Biochemist: The target is a thiamin biosynthesis protein from Campylobacter: MINISVNSNIVSVKENTNLRYWLEQNGYKMDFIAVEIGGEIVKKQDWDSFLLRDGLSIEIVEFVGGG

The starting binder is a nanobody: EVQLAESGGGLVEPGGSLRLSCAASGRTSSIIIMGWGRQAPGKQRELVATILSDDDIEYVDSVKGRFTISRDNAKNTVYLQMNSLKPEDTAVYYCNAIQRIGKGKYEVSWGQGTQVTVSS

Here is the predicted structure of the unmutated complex.
Amino acid sequence: MINISVNSNIVSVKENTNLRYWLEQNGYKMDFIAVEIGGEIVKKQDWDSFLLRDGLSIEIVEFVGGG
Amino acid sequence: EVQLAESGGGLVEPGGSLRLSCAASGRTSSIIIMGWGRQAPGKQRELVATILSDDDIEYVDSVKGRFTISRDNAKNTVYLQMNSLKPEDTAVYYCNAIQRIGKGKYEVSWGQGTQVTVSS
């Protein structure tokens, strides 16, 4: 198990988990969403190959359209 | 702060085309996402199209293949080319932007909107 920060909340994640799998398992909608690490967007095409690492800080930005 | 100014709306017949423009001004260097939403009479506002700072683009299913979002970075302007318009596309179209205002902190801005009416 490793620990990462997601929107400033510490979560435990199994080793060798990729970003797309984690997002799906945690109920994130894949549409109208962006992931930033270190002030840089991680492209959606890279989510399957992006392995989560201990101590990583992830910001998830969900776009909302209406009230 | 970012100010957004939409233009290009109007009345068009079914099957017609319109091109919307949204010019951003102010602190535009912190914008990470720009896009369009729309609100039809009696309905909640919905996202239509977004373009991220890395040029990733996303559309709502109902407009795929008909609408195209694009950006001119030199002008801080985003466009929405709307082709094959249907009466169902009638709505006020709003430009939006999401800017990073601090580490892990984001702010959403919306424009005042431009009316698009598709009617015989």

Numbering each chain sequentially, with no antibody scheme, where do they meet?

Structural biologist: None of these binders was made or assayed; structures and binding effects alike are predictions. The target offers a hydrophobic patch of F32, I41, V61 and F63, bordered by charged D31, E36, K43 and K44 and a glycine tail. All three binder CDRs make contact, while framework R45, L47 and W110 meet the tail.

Biochemist: The first step is I33A+V108Q. Binder I33 touches target F63, and V108 has no steady partner. Should this variant bind worse than the start?

Structural biologist: No, it is predicted to bind better, and becomes the current lead. A33 still touches F63, while Q108 hydrogen-bonds to the target's V64 backbone. Glutamine's amide plausibly supplies an anchor that valine cannot, though either mutation could contribute.

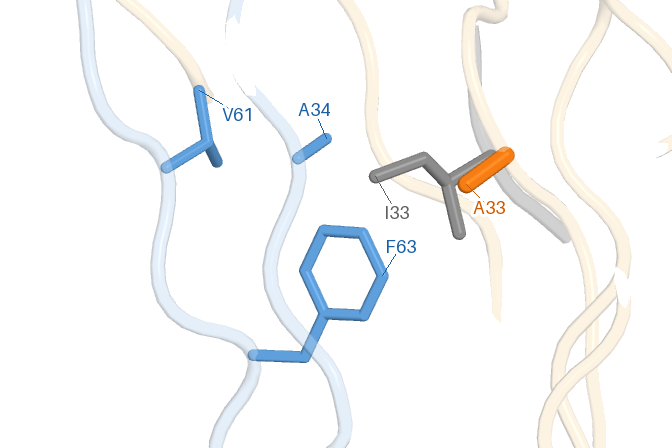
I33A beside target A34, V61 and F63, with the old side chain gray, the new one orange and target residues blue. Here and below, any dashes link polar atoms that lie close in one sampled model; the text follows the consensus of the predictions, so the two can differ.

Biochemist: Binder Y59 grazes target F32, and I98 rests against F63. Is Y59I+I98R expected to be stronger or weaker than the current lead?

Structural biologist: Weaker, by prediction. I59 stays peripheral, and R98 reaches target V61 as well as F63. Placing a charge against that hydrophobic pair may cost more than the contact returns.

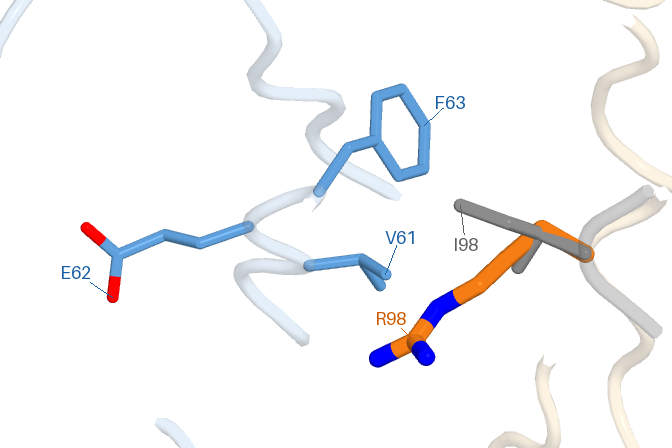
I98R with target V61, E62 and F63.

Biochemist: Binder D54 touches target I41 and K43, while R100 salt-bridges E36 and hydrogen-bonds to the G39 backbone. Does D54F+R100N leave predicted binding intact?

Structural biologist: No, it is expected to impair binding severely. F54 has no steady contact, and N100 only brushes target E36. Losing both anchors probably outweighs a new salt bridge from binder D55 to target K43.

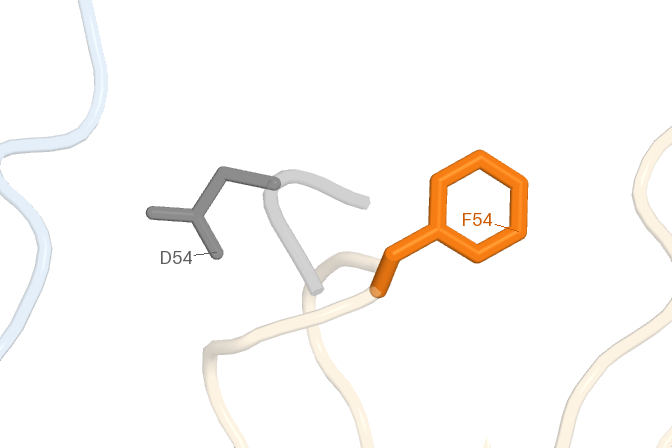
D54F, with the old binder laid onto the new pose and no target residue close enough to draw.

Biochemist: Binder T50 contacts target F32 and F63; E58 touches D31 and F32 and salt-bridges K44. After T50W+E58D, is modelled binding more or less avid?

Structural biologist: Less avid, the prediction suggests. D58 keeps those partners and W50 adds target I33, but binder L52 loses target F63. The bulky indole may crowd its neighbours.

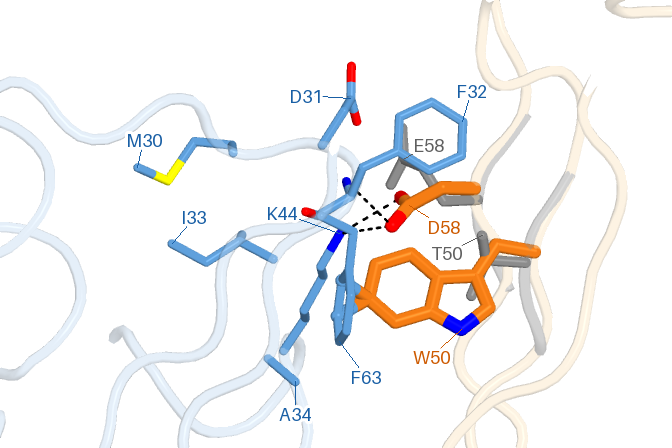
T50W+E58D among target D31, F32, I33, K44 and F63.

Biochemist: Binder Y59 and G104 only skim target F32 and E59, respectively. Suppose Y59F+G104L were introduced: what would happen?

Structural biologist: Binding would be expected to weaken. F59 remains marginal, L104 meets target N7 and E59, and binder D56 loses its salt bridge to target K43. Leucine may be a poor match for those polar partners.

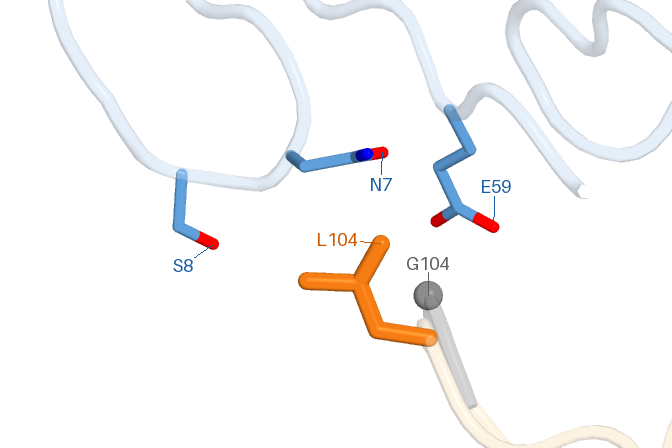
G104L near target N7, S8 and E59.

Biochemist: Binder I32 lightly touches target E36, I41 and V61, and G104 skims E59. Rate I32Y+G104K: helps, hurts, or neutral?

Structural biologist: It hurts predicted binding badly. Y32 spreads over target A34, E36, I41 and F63, and K104 hydrogen-bonds to S8. Binder D56 loses target K43, but the contacts don't readily explain so large a drop.

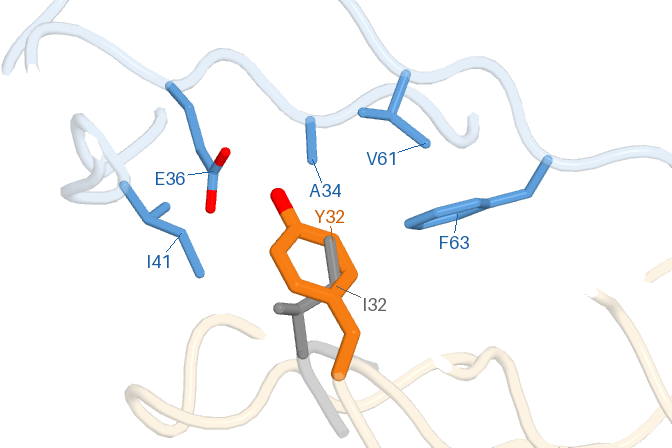
I32Y with target A34, E36, I41, V61 and F63.

Biochemist: Binder L52 lies against target A34, I41 and F63; Y106 hydrogen-bonds to E36 and touches E59 and V61. Should L52I+Y106R bind worse than the current lead?

Structural biologist: Yes, it is predicted to. I52 keeps the same partners, while R106 trades the E36 bond for a salt bridge to target E59. Binder D54 and D56 also lose bonds to target K43, so the new charge pair apparently fails to compensate.

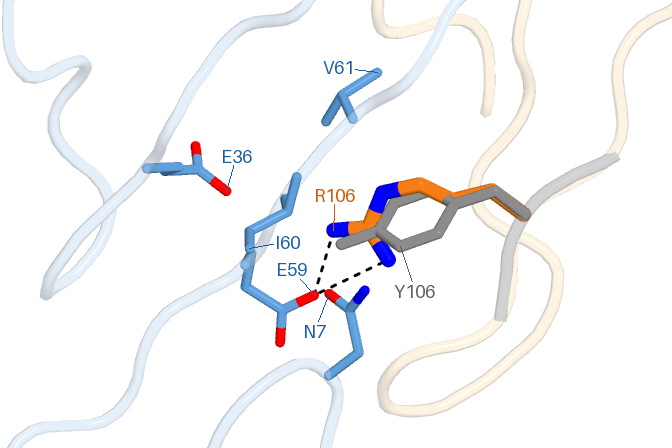
Y106R near target E36, E59 and V61, with the old binder laid onto the new pose.

Biochemist: Binder T50 touches target F32 and F63, and Q108 holds the V64 backbone. Is T50W+Q108F a stronger or weaker binder in the model?

Structural biologist: Weaker, as modelled. W50 again reaches target I33, and F108 exchanges V64 for F63. Binder A33 and L52 lose F63, and R45 loses its hydrogen bond to target G65. The large rings may displace useful contacts.

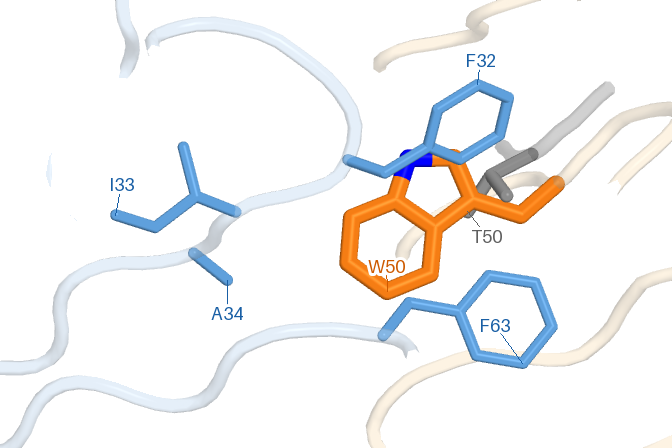
T50W beside target F32, I33, A34 and F63.

Biochemist: Binder T50 and I98 share target F63, with T50 also on F32. Does T50M+I98V leave binding intact?

Structural biologist: Yes, and it is predicted to improve it, so both mutations join the current lead. Their partners are unchanged, and binder R100 settles against target G39. Flexible methionine and smaller valine may fit the rings better, though their contributions can't be separated.

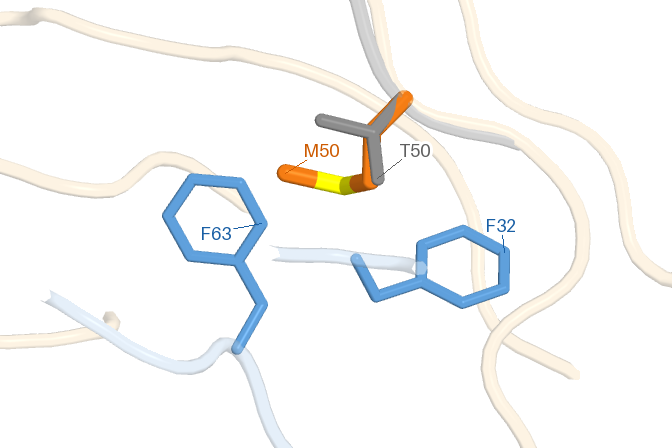
T50M with target F32 and F63.

Biochemist: Binder D54 touches target I41 and K43, with a backbone hydrogen bond to the latter; Y59 grazes F32. After D54V+Y59L, is computed binding more or less avid?

Structural biologist: Less avid, as computed. V54 has no steady partner, L59 stays peripheral, and binder L52 loses target I41 and F63. CDR2 seems to loosen in this combination, which needn't be valine's doing alone.

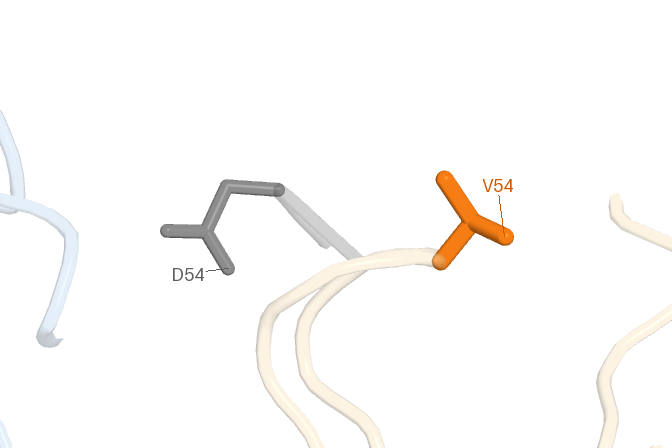
D54V, with the old binder overlaid on the new pose and no target residue near enough to show.

Biochemist: Binder L52 contacts target A34, I41 and F63, and D56 hydrogen-bonds to the K44 backbone. What would introducing L52Y+D56S do?

Structural biologist: Little change is predicted, so the current lead stays. Y52 keeps those partners and adds a hydrogen bond to the target's I33 backbone, while S56 lets go of K44. Gain and loss may cancel.

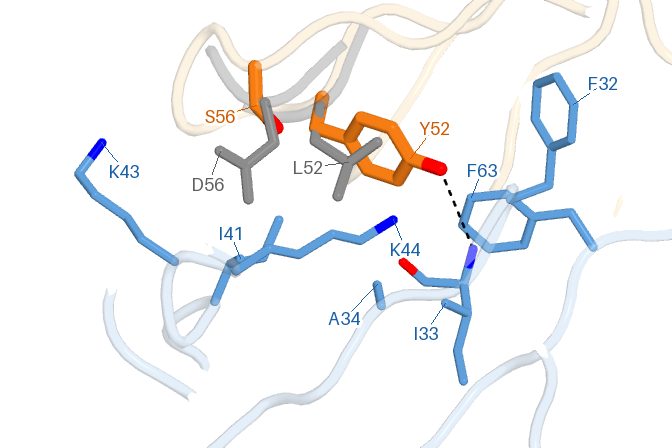
L52Y+D56S with target I33, A34, I41, K44 and F63.

Biochemist: Binder S53 brushes target I41, and D54 holds I41 and K43. Is S53G+D54G helpful, harmful, or neutral?

Structural biologist: Harmful to predicted binding. G53 still skims I41, but G54 disengages and binder L52 loses I41. Adjacent glycines may make the loop too flexible to stay seated.

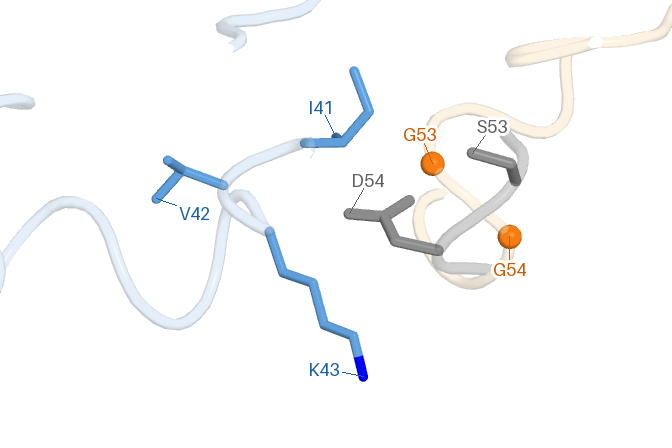
S53G+D54G near target I41, V42 and K43.

Biochemist: In the current lead, binder I32 touches target E36, and D56 bonds to the K44 backbone. Should I32V+D56W bind worse?

Structural biologist: No, about the same is predicted, and neither mutation is kept. V32 makes only glancing contact, W56 leans on K44 without the hydrogen bond, and binder D54 loses its bond to target K43. Position 56 appears tolerant.

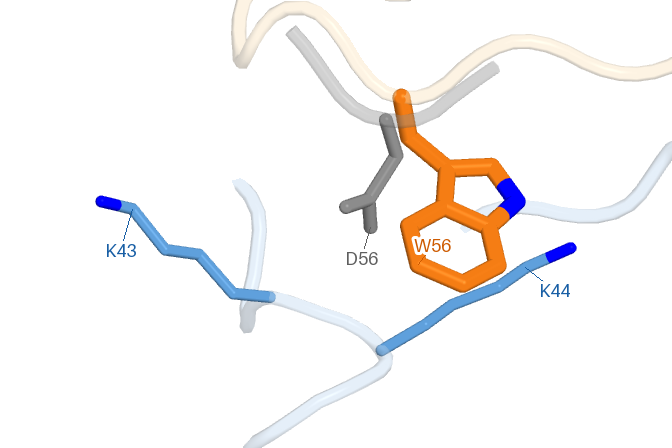
D56W beside target K43 and K44.

Biochemist: Binder A33 touches target F63, and M50 spans F32 and F63. Is A33V+M50T expected to be stronger or weaker?

Structural biologist: It is expected to be weaker. V33 keeps F63, but T50 reaches only F32. Threonine reached both rings earlier, so its fit probably depends on the side chains at binder positions 33 and 98.

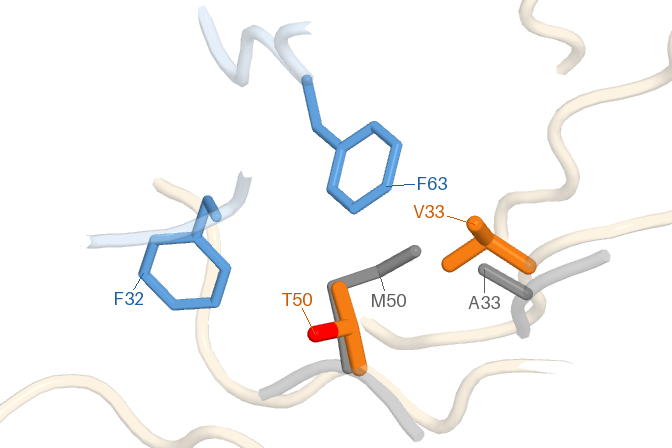
A33V+M50T with target F32 and F63.

Biochemist: Binder D56 and Q108 hydrogen-bond to the target backbone at K44 and V64, respectively. Does D56Y+Q108V leave binding intact?

Structural biologist: Yes, predicted binding is essentially untouched, and the current lead stands. Y56 rests on K44, V108 has no steady partner, and binder I32 gains target F63. Either new contacts compensate, or the Q108 bond matters less than the first step suggests.

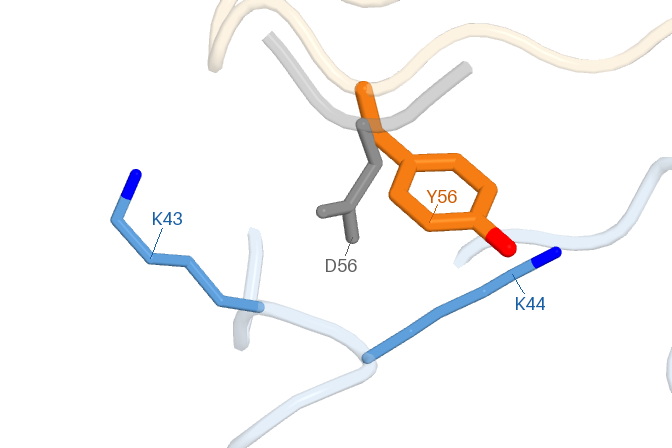
D56Y beside target K43 and K44.

Biochemist: Binder R100 and Y106 both bond to target E36; R100 also holds G39, and Y106 covers E59 and V61. After R100G+Y106D, is modelled binding more or less avid?

Structural biologist: Far less avid, the model suggests. G100 scarcely reaches E36, and D106 puts a negative charge beside it. Replacing that carboxylate's partners with repulsion is the likely cause.

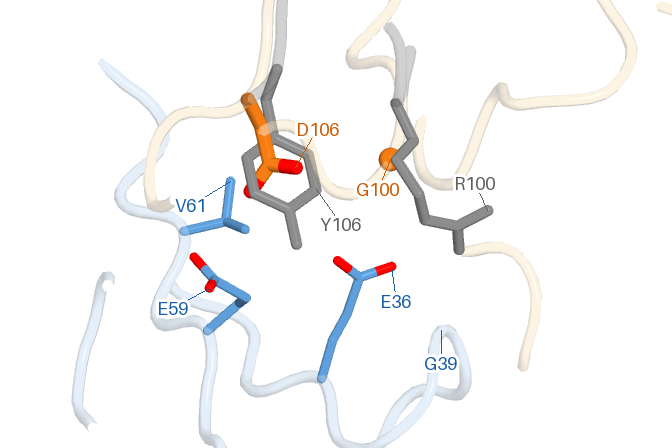
R100G+Y106D with target E36, G39, E59 and V61.

Biochemist: Binder L52 touches target A34, I41 and F63, and D54 holds I41 and K43. Suppose L52T+D54V were introduced: what then?

Structural biologist: Binding is predicted to improve, making this the current lead. T52 retains only F63, and binder I32 gains target V61. This time V54 keeps I41, K43 and the backbone hydrogen bond, which needs no acidic side chain. A smaller residue at 52 may let valine settle against I41, though the earlier D54V variant also differed in carrying Y59L.

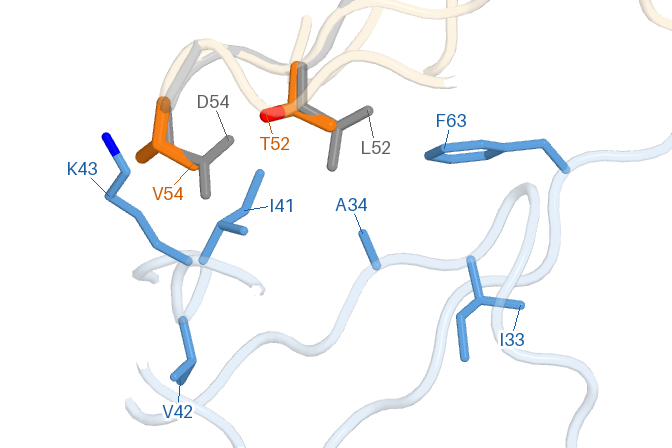
L52T+D54V among target A34, I41, K43 and F63.

Biochemist: Which design comes out best overall?

Structural biologist: That one, carrying I33A+T50M+L52T+D54V+I98V+V108Q: EVQLAESGGGLVEPGGSLRLSCAASGRTSSIIAMGWGRQAPGKQRELVAMITSVDDIEYVDSVKGRFTISRDNAKNTVYLQMNSLKPEDTAVYYCNAVQRIGKGKYEQSWGQGTQVTVSS

It is predicted to bind far better than the start, with moderate confidence in the modelled interface.

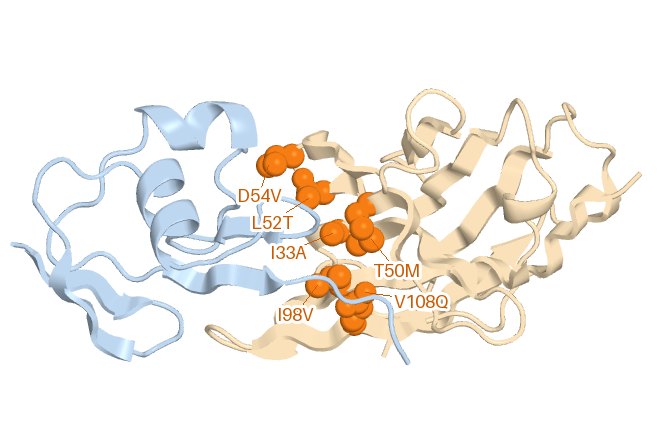
The whole final complex, target pale blue and binder pale orange, with side chains that differ from the start as orange spheres.

Biochemist: So what does this target want from a binder?

Structural biologist: The mutations come in pairs, so single-position preferences are inferences. Around target F32 and F63, the predictions favor small or flexible, mostly nonpolar side chains: binder A33, M50, T52 and V98, alongside L47. At target E36, they favor keeping the binder's positive R100 and hydrogen-bonding Y106. Binder position 54 should stay against target I41 and K43, as valine does alongside T52.

Binder E58 pairs with target K44, and R45 and W110 hold the tail, though those framework residues are never varied. Position 56 seems permissive, and Q108 offers a backbone hydrogen bond that may be dispensable.

The predictions disfavor binder variants with tryptophan at 50, arginine at 98, glycines at 53 and 54, or an acid at 106. Every step changing binder Y59 or G104 also fares worse, though the accompanying mutation may be responsible. Overall, they favor a close hydrophobic fit with its polar anchors preserved over added bulk.